# Fitting an antibody Fv to a loop-rich surface of Rbm12b1

The surface covered by the binder lay on mouse RNA-binding protein 12B-A (Rbm12b1). It consisted mostly of loops, one largely polar and another crowded with charged side chains, along with a tyrosine and an arginine on strands.

Target sequence: FYVHLKNLSLNTNKRDLRNLFRDTDLTNDQIKFVYKDERRTRYAFVMFKNQKDYNTALGLHKTVLQYRPVLIDPVSR

Starting antibody Fv: VH: QVQLVQSGAEVKKPGASVKVSCKGSGYEFLDGYMYWVRQAPGQRLEWIGEINPSSGGTKYNQKFKGRVTLTVDISASTAYMELSSLRSEDTAVYYCARDEGYYDAFDIWGQGTLVTVSS VL: DVVMTQSPLSLPVTPGEPASISCRSSQSLVYSDDNTYLNWYLQKPGQSPQLLIYGVSNRFSGVPDRFSGSGSGTDFTLKISRVEAEDVGVYYCMQGTRYPLTFGQGTKVEIK

Folding the sequences together gives this model.
Amino acid sequence: FYVHLKNLSLNTNKRDLRNLFRDTDLTNDQIKFVYKDERRTRYAFVMFKNQKDYNTALGLHKTVLQYRPVLIDPVSR
Amino acid sequence: QVQLVQSGAEVKKPGASVKVSCKGSGYEFLDGYMYWVRQAPGQRLEWIGEINPSSGGTKYNQKFKGRVTLTVDISASTAYMELSSLRSEDTAVYYCARDEGYYDAFDIWGQGTLVTVSS
Amino acid sequence: DVVMTQSPLSLPVTPGEPASISCRSSQSLVYSDDNTYLNWYLQKPGQSPQLLIYGVSNRFSGVPDRFSGSGSGTDFTLKISRVEAEDVGVYYCMQGTRYPLTFGQGTKVEIK
């Protein structure tokens, strides 16, 4: 169960994402920031171990984090 | 509203230096890369380099190696581009730009700063 | 350096007619993350460039739907389905896949 996070602040860290998804069972190894040329992008992938947490995460779509609404989309791959 | 406001036009002699400022407002200055691009009269846009305001990390087009320095003043939300050893072919409009955070797509541009190098 | 080549360099159009601009890169613009870093800008007379299309085909916020981008690999196209008078200016493609970032020569679109 993967989600694609978009529009993240470049300063967002894994602790910030754990706090955003605090109603789920999320650990750091489930969070992967996307890099290009060793630069952070505004993208991340988050894996959820079950449907309940995945649905909880999708429900947070457009929640503001560090002044930016986080876009949370299903991953089809 | 997000804005990038640049310093005014400059007239310089060959061999001098110029420092152009770019003040960002209406967004988190540390959250995004700042890019510098120039356009000589009748010429295409040319990327000069970029700076990460939070780390100070830079990348430069090797065409300008040794002549360009990019810096930031975080407290003033201002980026600077200094170009040294000016030549007449450096006459151009210099732009700062911010990327949207993906695809290196520049969504906000400064108004441009004309730098004229003439003897 | 990745060379970006636009054609045509001059494109006179009649208002209401379609326009099509080609951009070719000397190397594939697909990065190892499977994204294609190809962007389009419009520079209206006397103005700074403005973003139209990012990542090949994504319209930037506020860009009319008469603008569309397409292509893959090394061949890319910007289309204007019905040119309006406000669309005049110089169109640039830009690649962000490899340093240094590079622009095409520009295509000047003007009303004939």

Binder residues carry the prefix H: for the heavy chain or L: for the light chain, and target residues have no prefix. Numbering is sequential along each chain. All structures and binding outcomes were computational predictions, and none was measured.

## 1. L:Tyr37→Glu

The starting design had no reliable pose, so the partners of L:Tyr37 in CDR-L1 were unknown. With glutamate there, predicted affinity decreased, and the start remained the best design so far. The variant could not be placed reliably either, leaving no contacts to explain the cost of exchanging an aromatic ring for an acid.

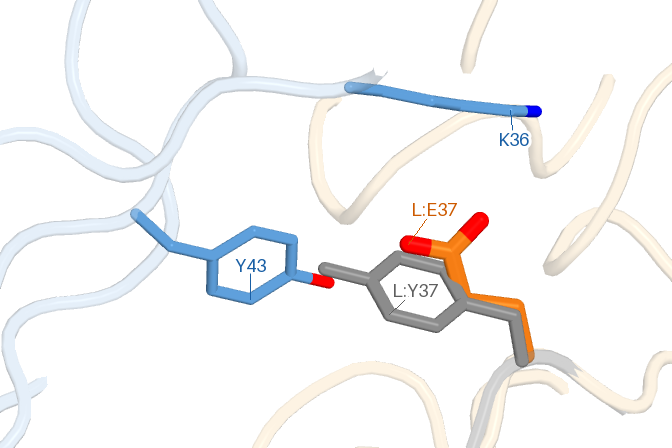
L:Tyr37→Glu near target Lys36 and Tyr43, with the old binder laid onto the new pose, the old side chain gray, the new one orange and target residues blue. Throughout, dashed lines are the polar contacts of just the one model drawn; the text follows the consensus of the predictions, so the two can differ.

## 2. H:Gly57→Tyr

Tyrosine replaced H:Gly57 in CDR-H2, whose contacts were also undefined. Predicted affinity stayed about the same, and the start was retained. The pose remained uncertain, giving no evidence that the ring had found a partner.

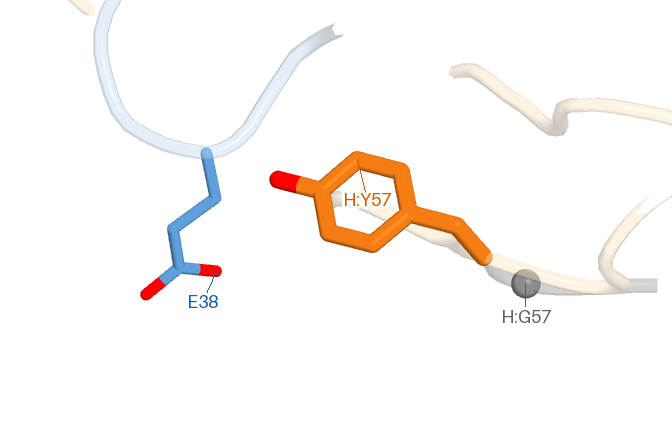
H:Gly57→Tyr beside target Glu38.

## 3. H:Gly57→Ala

The same glycine, with no assignable contacts, became alanine. The replacement was computed to be neutral and was set aside. Adding a methyl group restricts backbone flexibility, but here it produced no dependable binding orientation.

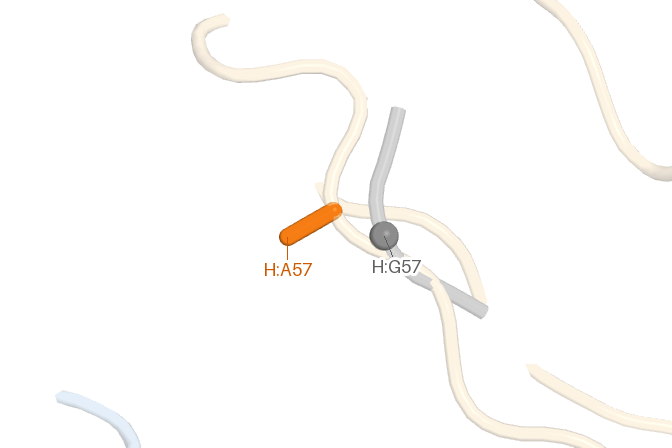
H:Gly57→Ala, with no target residue close enough to be drawn.

## 4. H:Gly57→Trp

Next, tryptophan replaced H:Gly57, whose partners were still unknown. The result was a predicted gain, and this variant became the best design so far.

A credible pose now emerged, with H:Trp57 lying against Glu38 and Arg39. Charged side chains also have hydrocarbon segments on which a ring can rest. The broad indole may have covered these in a way that alanine and even tyrosine could not.

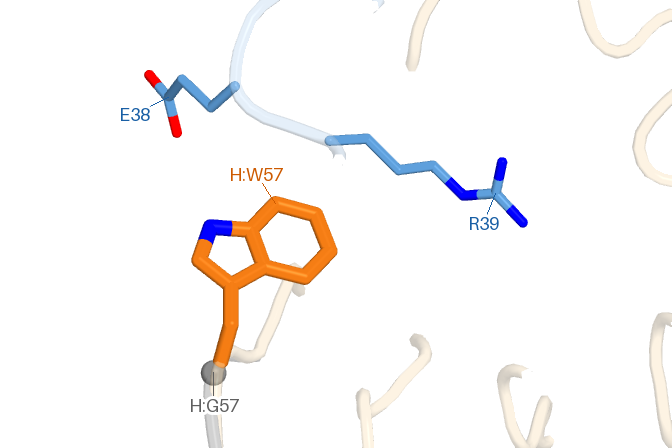
H:Gly57→Trp near target Glu38 and Arg39, with the old binder laid onto the new pose.

## 5. H:Tyr102→Leu

H:Tyr102 in CDR-H3, which rested against Tyr43, was replaced by leucine. Predicted binding was essentially unchanged, so tyrosine stayed.

Leucine also leaned on Tyr43, suggesting that this contact did not require an aromatic ring. Elsewhere, the backbones of H:Leu30 and H:Asp31 gained hydrogen bonds to Asn11 and Arg42, respectively, while H:Asp31 lost its bond to Ser9.

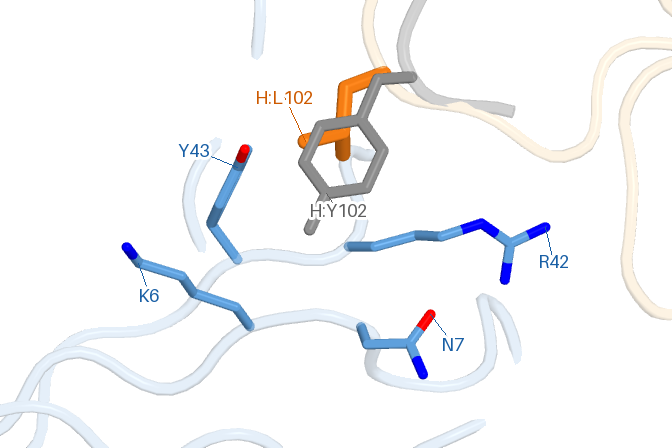
H:Tyr102→Leu among target Lys6, Asn7, Arg42 and Tyr43.

## 6. H:Tyr33→Glu

Glutamate replaced H:Tyr33 in CDR-H1, which packed against Leu10 and Arg39 and hydrogen-bonded to the backbone of Arg40. Predicted affinity decreased sharply, and the replacement was discarded.

The complex no longer had a trustworthy pose. Despite the nearby arginines, a carboxylate may have been costly to strip of water beside the nonpolar Leu10.

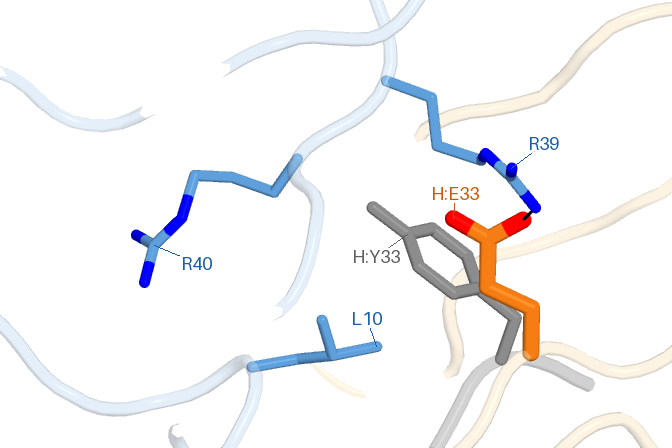
H:Tyr33→Glu with target Leu10, Arg39 and Arg40.

## 7. H:Tyr35→Gln

H:Tyr35 in CDR-H1, a hydrogen-bond partner of Arg39, became glutamine. This was predicted to boost binding greatly, and it joined H:Trp57 in the best design so far.

Glutamine only grazed Arg39, and the hydrogen bond from H:Asp31 to Ser9 disappeared, so the contacts did not explain the gain. One possibility is that the slimmer side chain left Arg39 more room among its other partners.

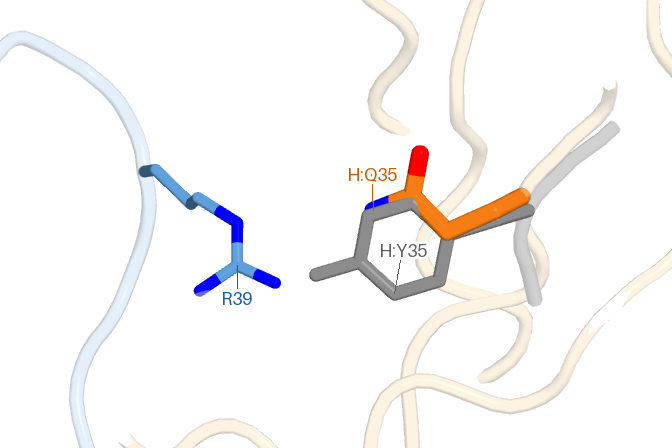
H:Tyr35→Gln beside target Arg39.

## 8. H:Gly32→Ile/L:Tyr99→Ala

Isoleucine replaced H:Gly32 in CDR-H1, which brushed Leu10 and Arg42, while alanine replaced L:Tyr99 in CDR-L3, which lightly touched Asp37 and Arg39. The pair left predicted affinity about level and was not kept.

H:Ile32 made the same marginal contacts as glycine, and L:Ala99 had no consistent partner. H:Asp31 gained hydrogen bonds to Ser9 and Arg42, and H:Glu100 formed a salt bridge with Arg42. However, H:Leu30 and H:Ser54 lost their packing against Asn11, as did L:Tyr31 against Asp37. These shifts may have offset one another.

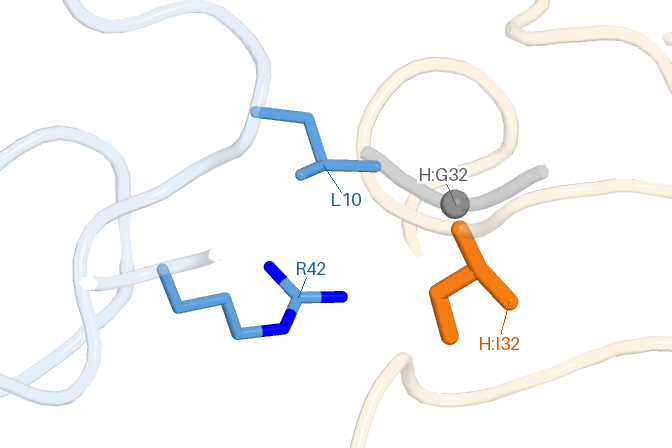
H:Gly32→Ile near target Leu10 and Arg42.

## 9. H:Gly32→Phe/L:Tyr37→Gly

H:Gly32, at the edge of Leu10 and Arg42, became phenylalanine, and L:Tyr37, now resting on Lys36, became glycine. The combination was computed to be strongly unfavorable, leaving the best design so far unchanged.

No reliable pose remained. Removing the ring against Lys36 was a plausible cause, consistent with the first trial, but the effect of phenylalanine could not be separated from it.

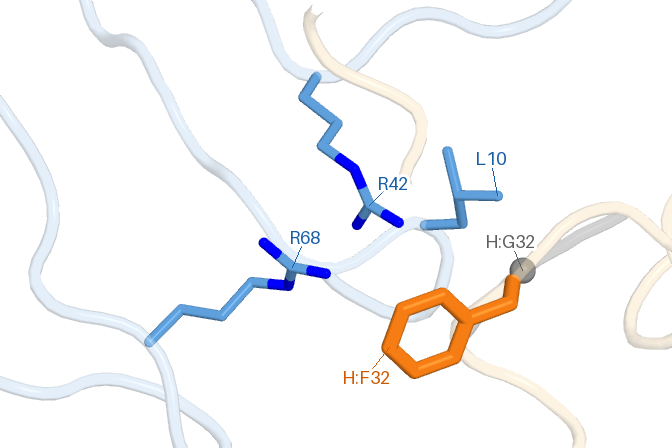
H:Gly32→Phe with target Leu10, Arg42 and Arg68.

## 10. H:Tyr33→Asp

Aspartate took the place of H:Tyr33, which still contacted Leu10, Arg39 and the Arg40 backbone. A large predicted loss followed, and tyrosine was retained.

As with glutamate, the binder could no longer be placed with confidence. Similar results from acids of different length suggested that negative charge suited this position poorly.

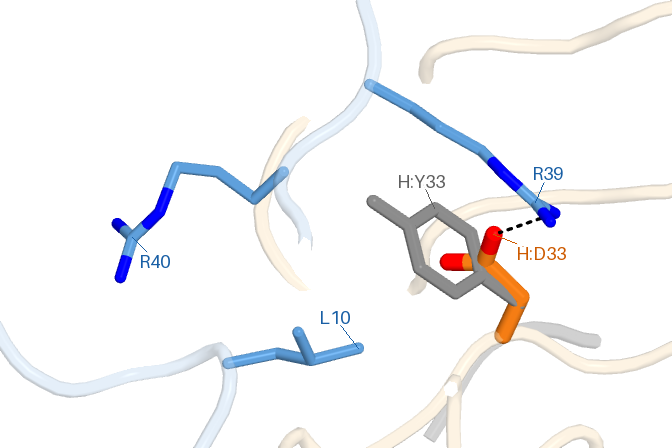
H:Tyr33→Asp near target Leu10, Arg39 and Arg40.

## 11. H:Gly32→Tyr/L:Leu101→Tyr

Tyrosines replaced both H:Gly32, which scarcely reached Leu10 and Arg42, and L:Leu101 in CDR-L3, which had no persistent target contact. Predicted affinity increased, and both replacements entered the best design so far.

H:Tyr32 hydrogen-bonded to Arg68, while L:Tyr101 skimmed Lys36 and Arg39. H:Asp31 gained hydrogen bonds to Ser9 and, through its backbone, Arg42. A salt bridge formed between H:Lys59 and Glu38, while that between H:Glu100 and Arg68 was lost. The added polar contacts may have helped, but neither tyrosine could be credited alone.

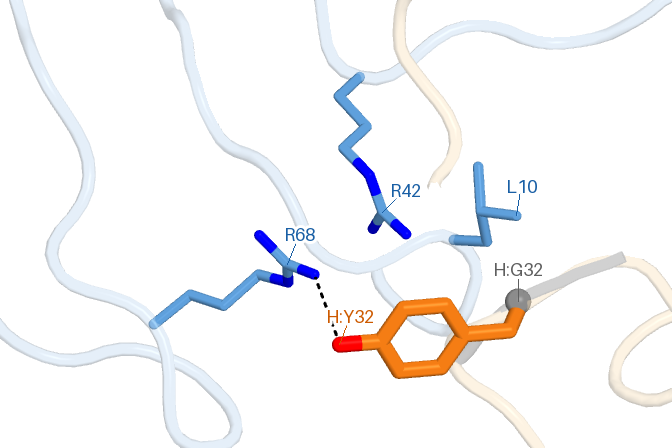
H:Gly32→Tyr among target Leu10, Arg42 and Arg68.

## 12. H:Tyr102→Phe

This replacement removed the hydroxyl of H:Tyr102, a residue that now hydrogen-bonded to Asn7 and lay against Arg42 and Tyr43. Computed binding hardly changed, and the replacement was not carried forward.

Phenylalanine packed against Asn7, Arg42 and Tyr43. The H:Lys59 salt bridge to Glu38 disappeared, along with the packing of H:Ser54 against Asn11 and L:Tyr31 against Asp37. Together with the leucine variant, this suggested that nonpolar bulk was sufficient here.

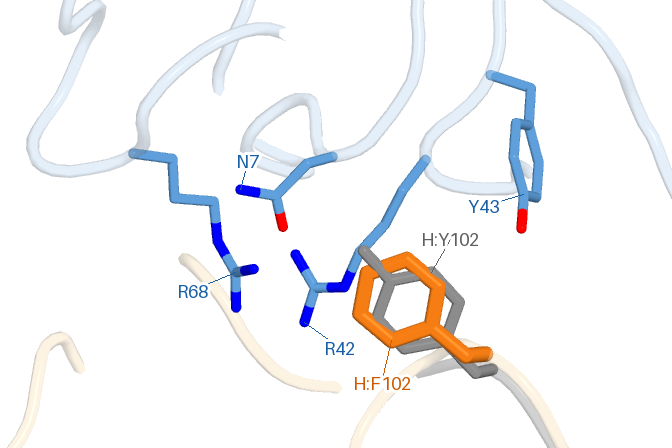
H:Tyr102→Phe with target Asn7, Arg42, Tyr43 and Arg68.

## 13. H:Tyr33→Gln

H:Tyr33, lying against Leu10 and Arg39 and bonded to the Arg40 backbone, became glutamine. There was no clear predicted gain or loss, so tyrosine stayed.

Glutamine retained only the contact with Arg39. H:Tyr102 gained packing against Asn7, and H:Lys59 lost its salt bridge to Glu38. Because glutamine resembles glutamate but is neutral, the earlier losses probably owed more to the added charge than to the missing ring, although the surrounding design had also changed.

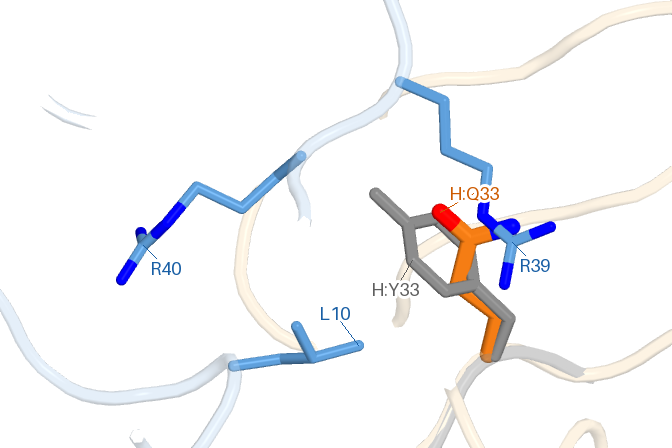
H:Tyr33→Gln beside target Leu10, Arg39 and Arg40.

## 14. H:Tyr32→Asp

Aspartate replaced H:Tyr32, which hydrogen-bonded to Arg68. The change was predicted to diminish binding and was dropped.

H:Asp32 nevertheless formed salt bridges with Arg42 and Arg68, and H:Glu50 gained packing against Arg39. Hydrogen bonds to the Leu10 backbone rearranged, while those from H:Ser54 to Asn11 and H:Tyr102 to Asn7 vanished. The new bridges may not have repaid these losses and the cost of placing another acid beside H:Asp31.

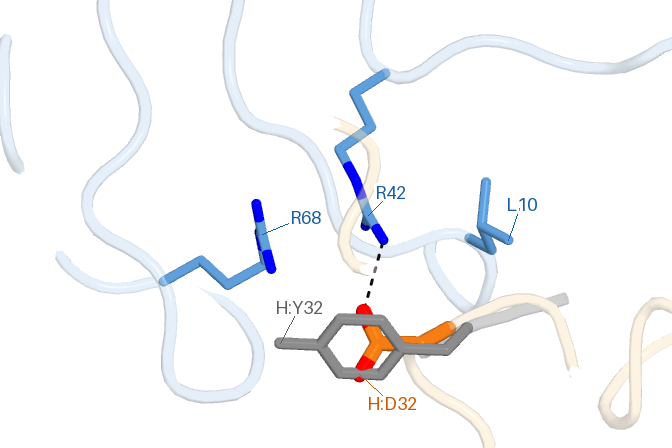
H:Tyr32→Asp near target Leu10, Arg42 and Arg68.

## What the predictions favored

The best design overall came from trial 11 and carried H:Gly32→Tyr/H:Tyr35→Gln/H:Gly57→Trp/L:Leu101→Tyr. It showed a large predicted gain over the start, with an interface modelled at moderate confidence.

Final design: VH: QVQLVQSGAEVKKPGASVKVSCKGSGYEFLDYYMQWVRQAPGQRLEWIGEINPSSGWTKYNQKFKGRVTLTVDISASTAYMELSSLRSEDTAVYYCARDEGYYDAFDIWGQGTLVTVSS VL: DVVMTQSPLSLPVTPGEPASISCRSSQSLVYSDDNTYLNWYLQKPGQSPQLLIYGVSNRFSGVPDRFSGSGSGTDFTLKISRVEAEDVGVYYCMQGTRYPYTFGQGTKVEIK

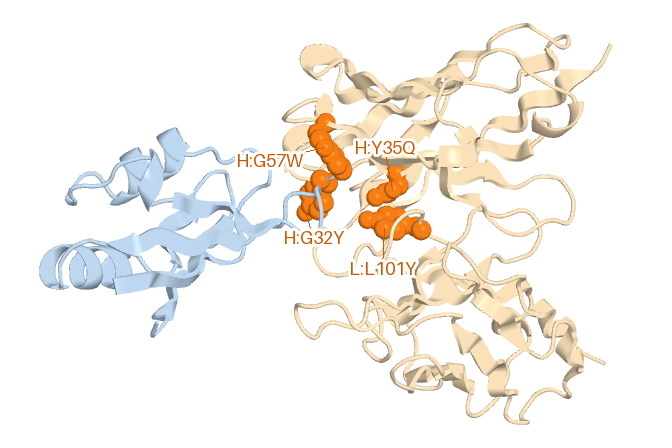
The whole final complex, with the target pale blue, the binder pale orange and side chains that differ from the start as orange spheres.

The favored interface met the target's basic residues with well-placed acids. H:Asp31 paired with Arg42 and Arg68, H:Glu50 and H:Asp99 with Arg39, and H:Asp104 with Lys36 and Arg39. H:Lys59 supplied the opposite charge for Glu38.

Aromatic side chains provided much of the packing. The predictions favored tryptophan at H:57 over Glu38 and Arg39, while L:Tyr31 and L:Tyr37 rested against Lys36. They also favored glutamine over tyrosine at H:35, and tyrosines at H:32 and L:101 as a pair. H:102 accepted aromatic or aliphatic bulk against Tyr43, and H:33 accepted neutral tyrosine or glutamine.

The changes to avoid were acids at H:33, aspartate at H:32, glutamate at L:37 and the combination H:Gly32→Phe/L:Tyr37→Gly. Although this surface was rich in arginine, the predictions favored surrounding the binder's existing salt bridges with neutral side chains over adding more negative charge.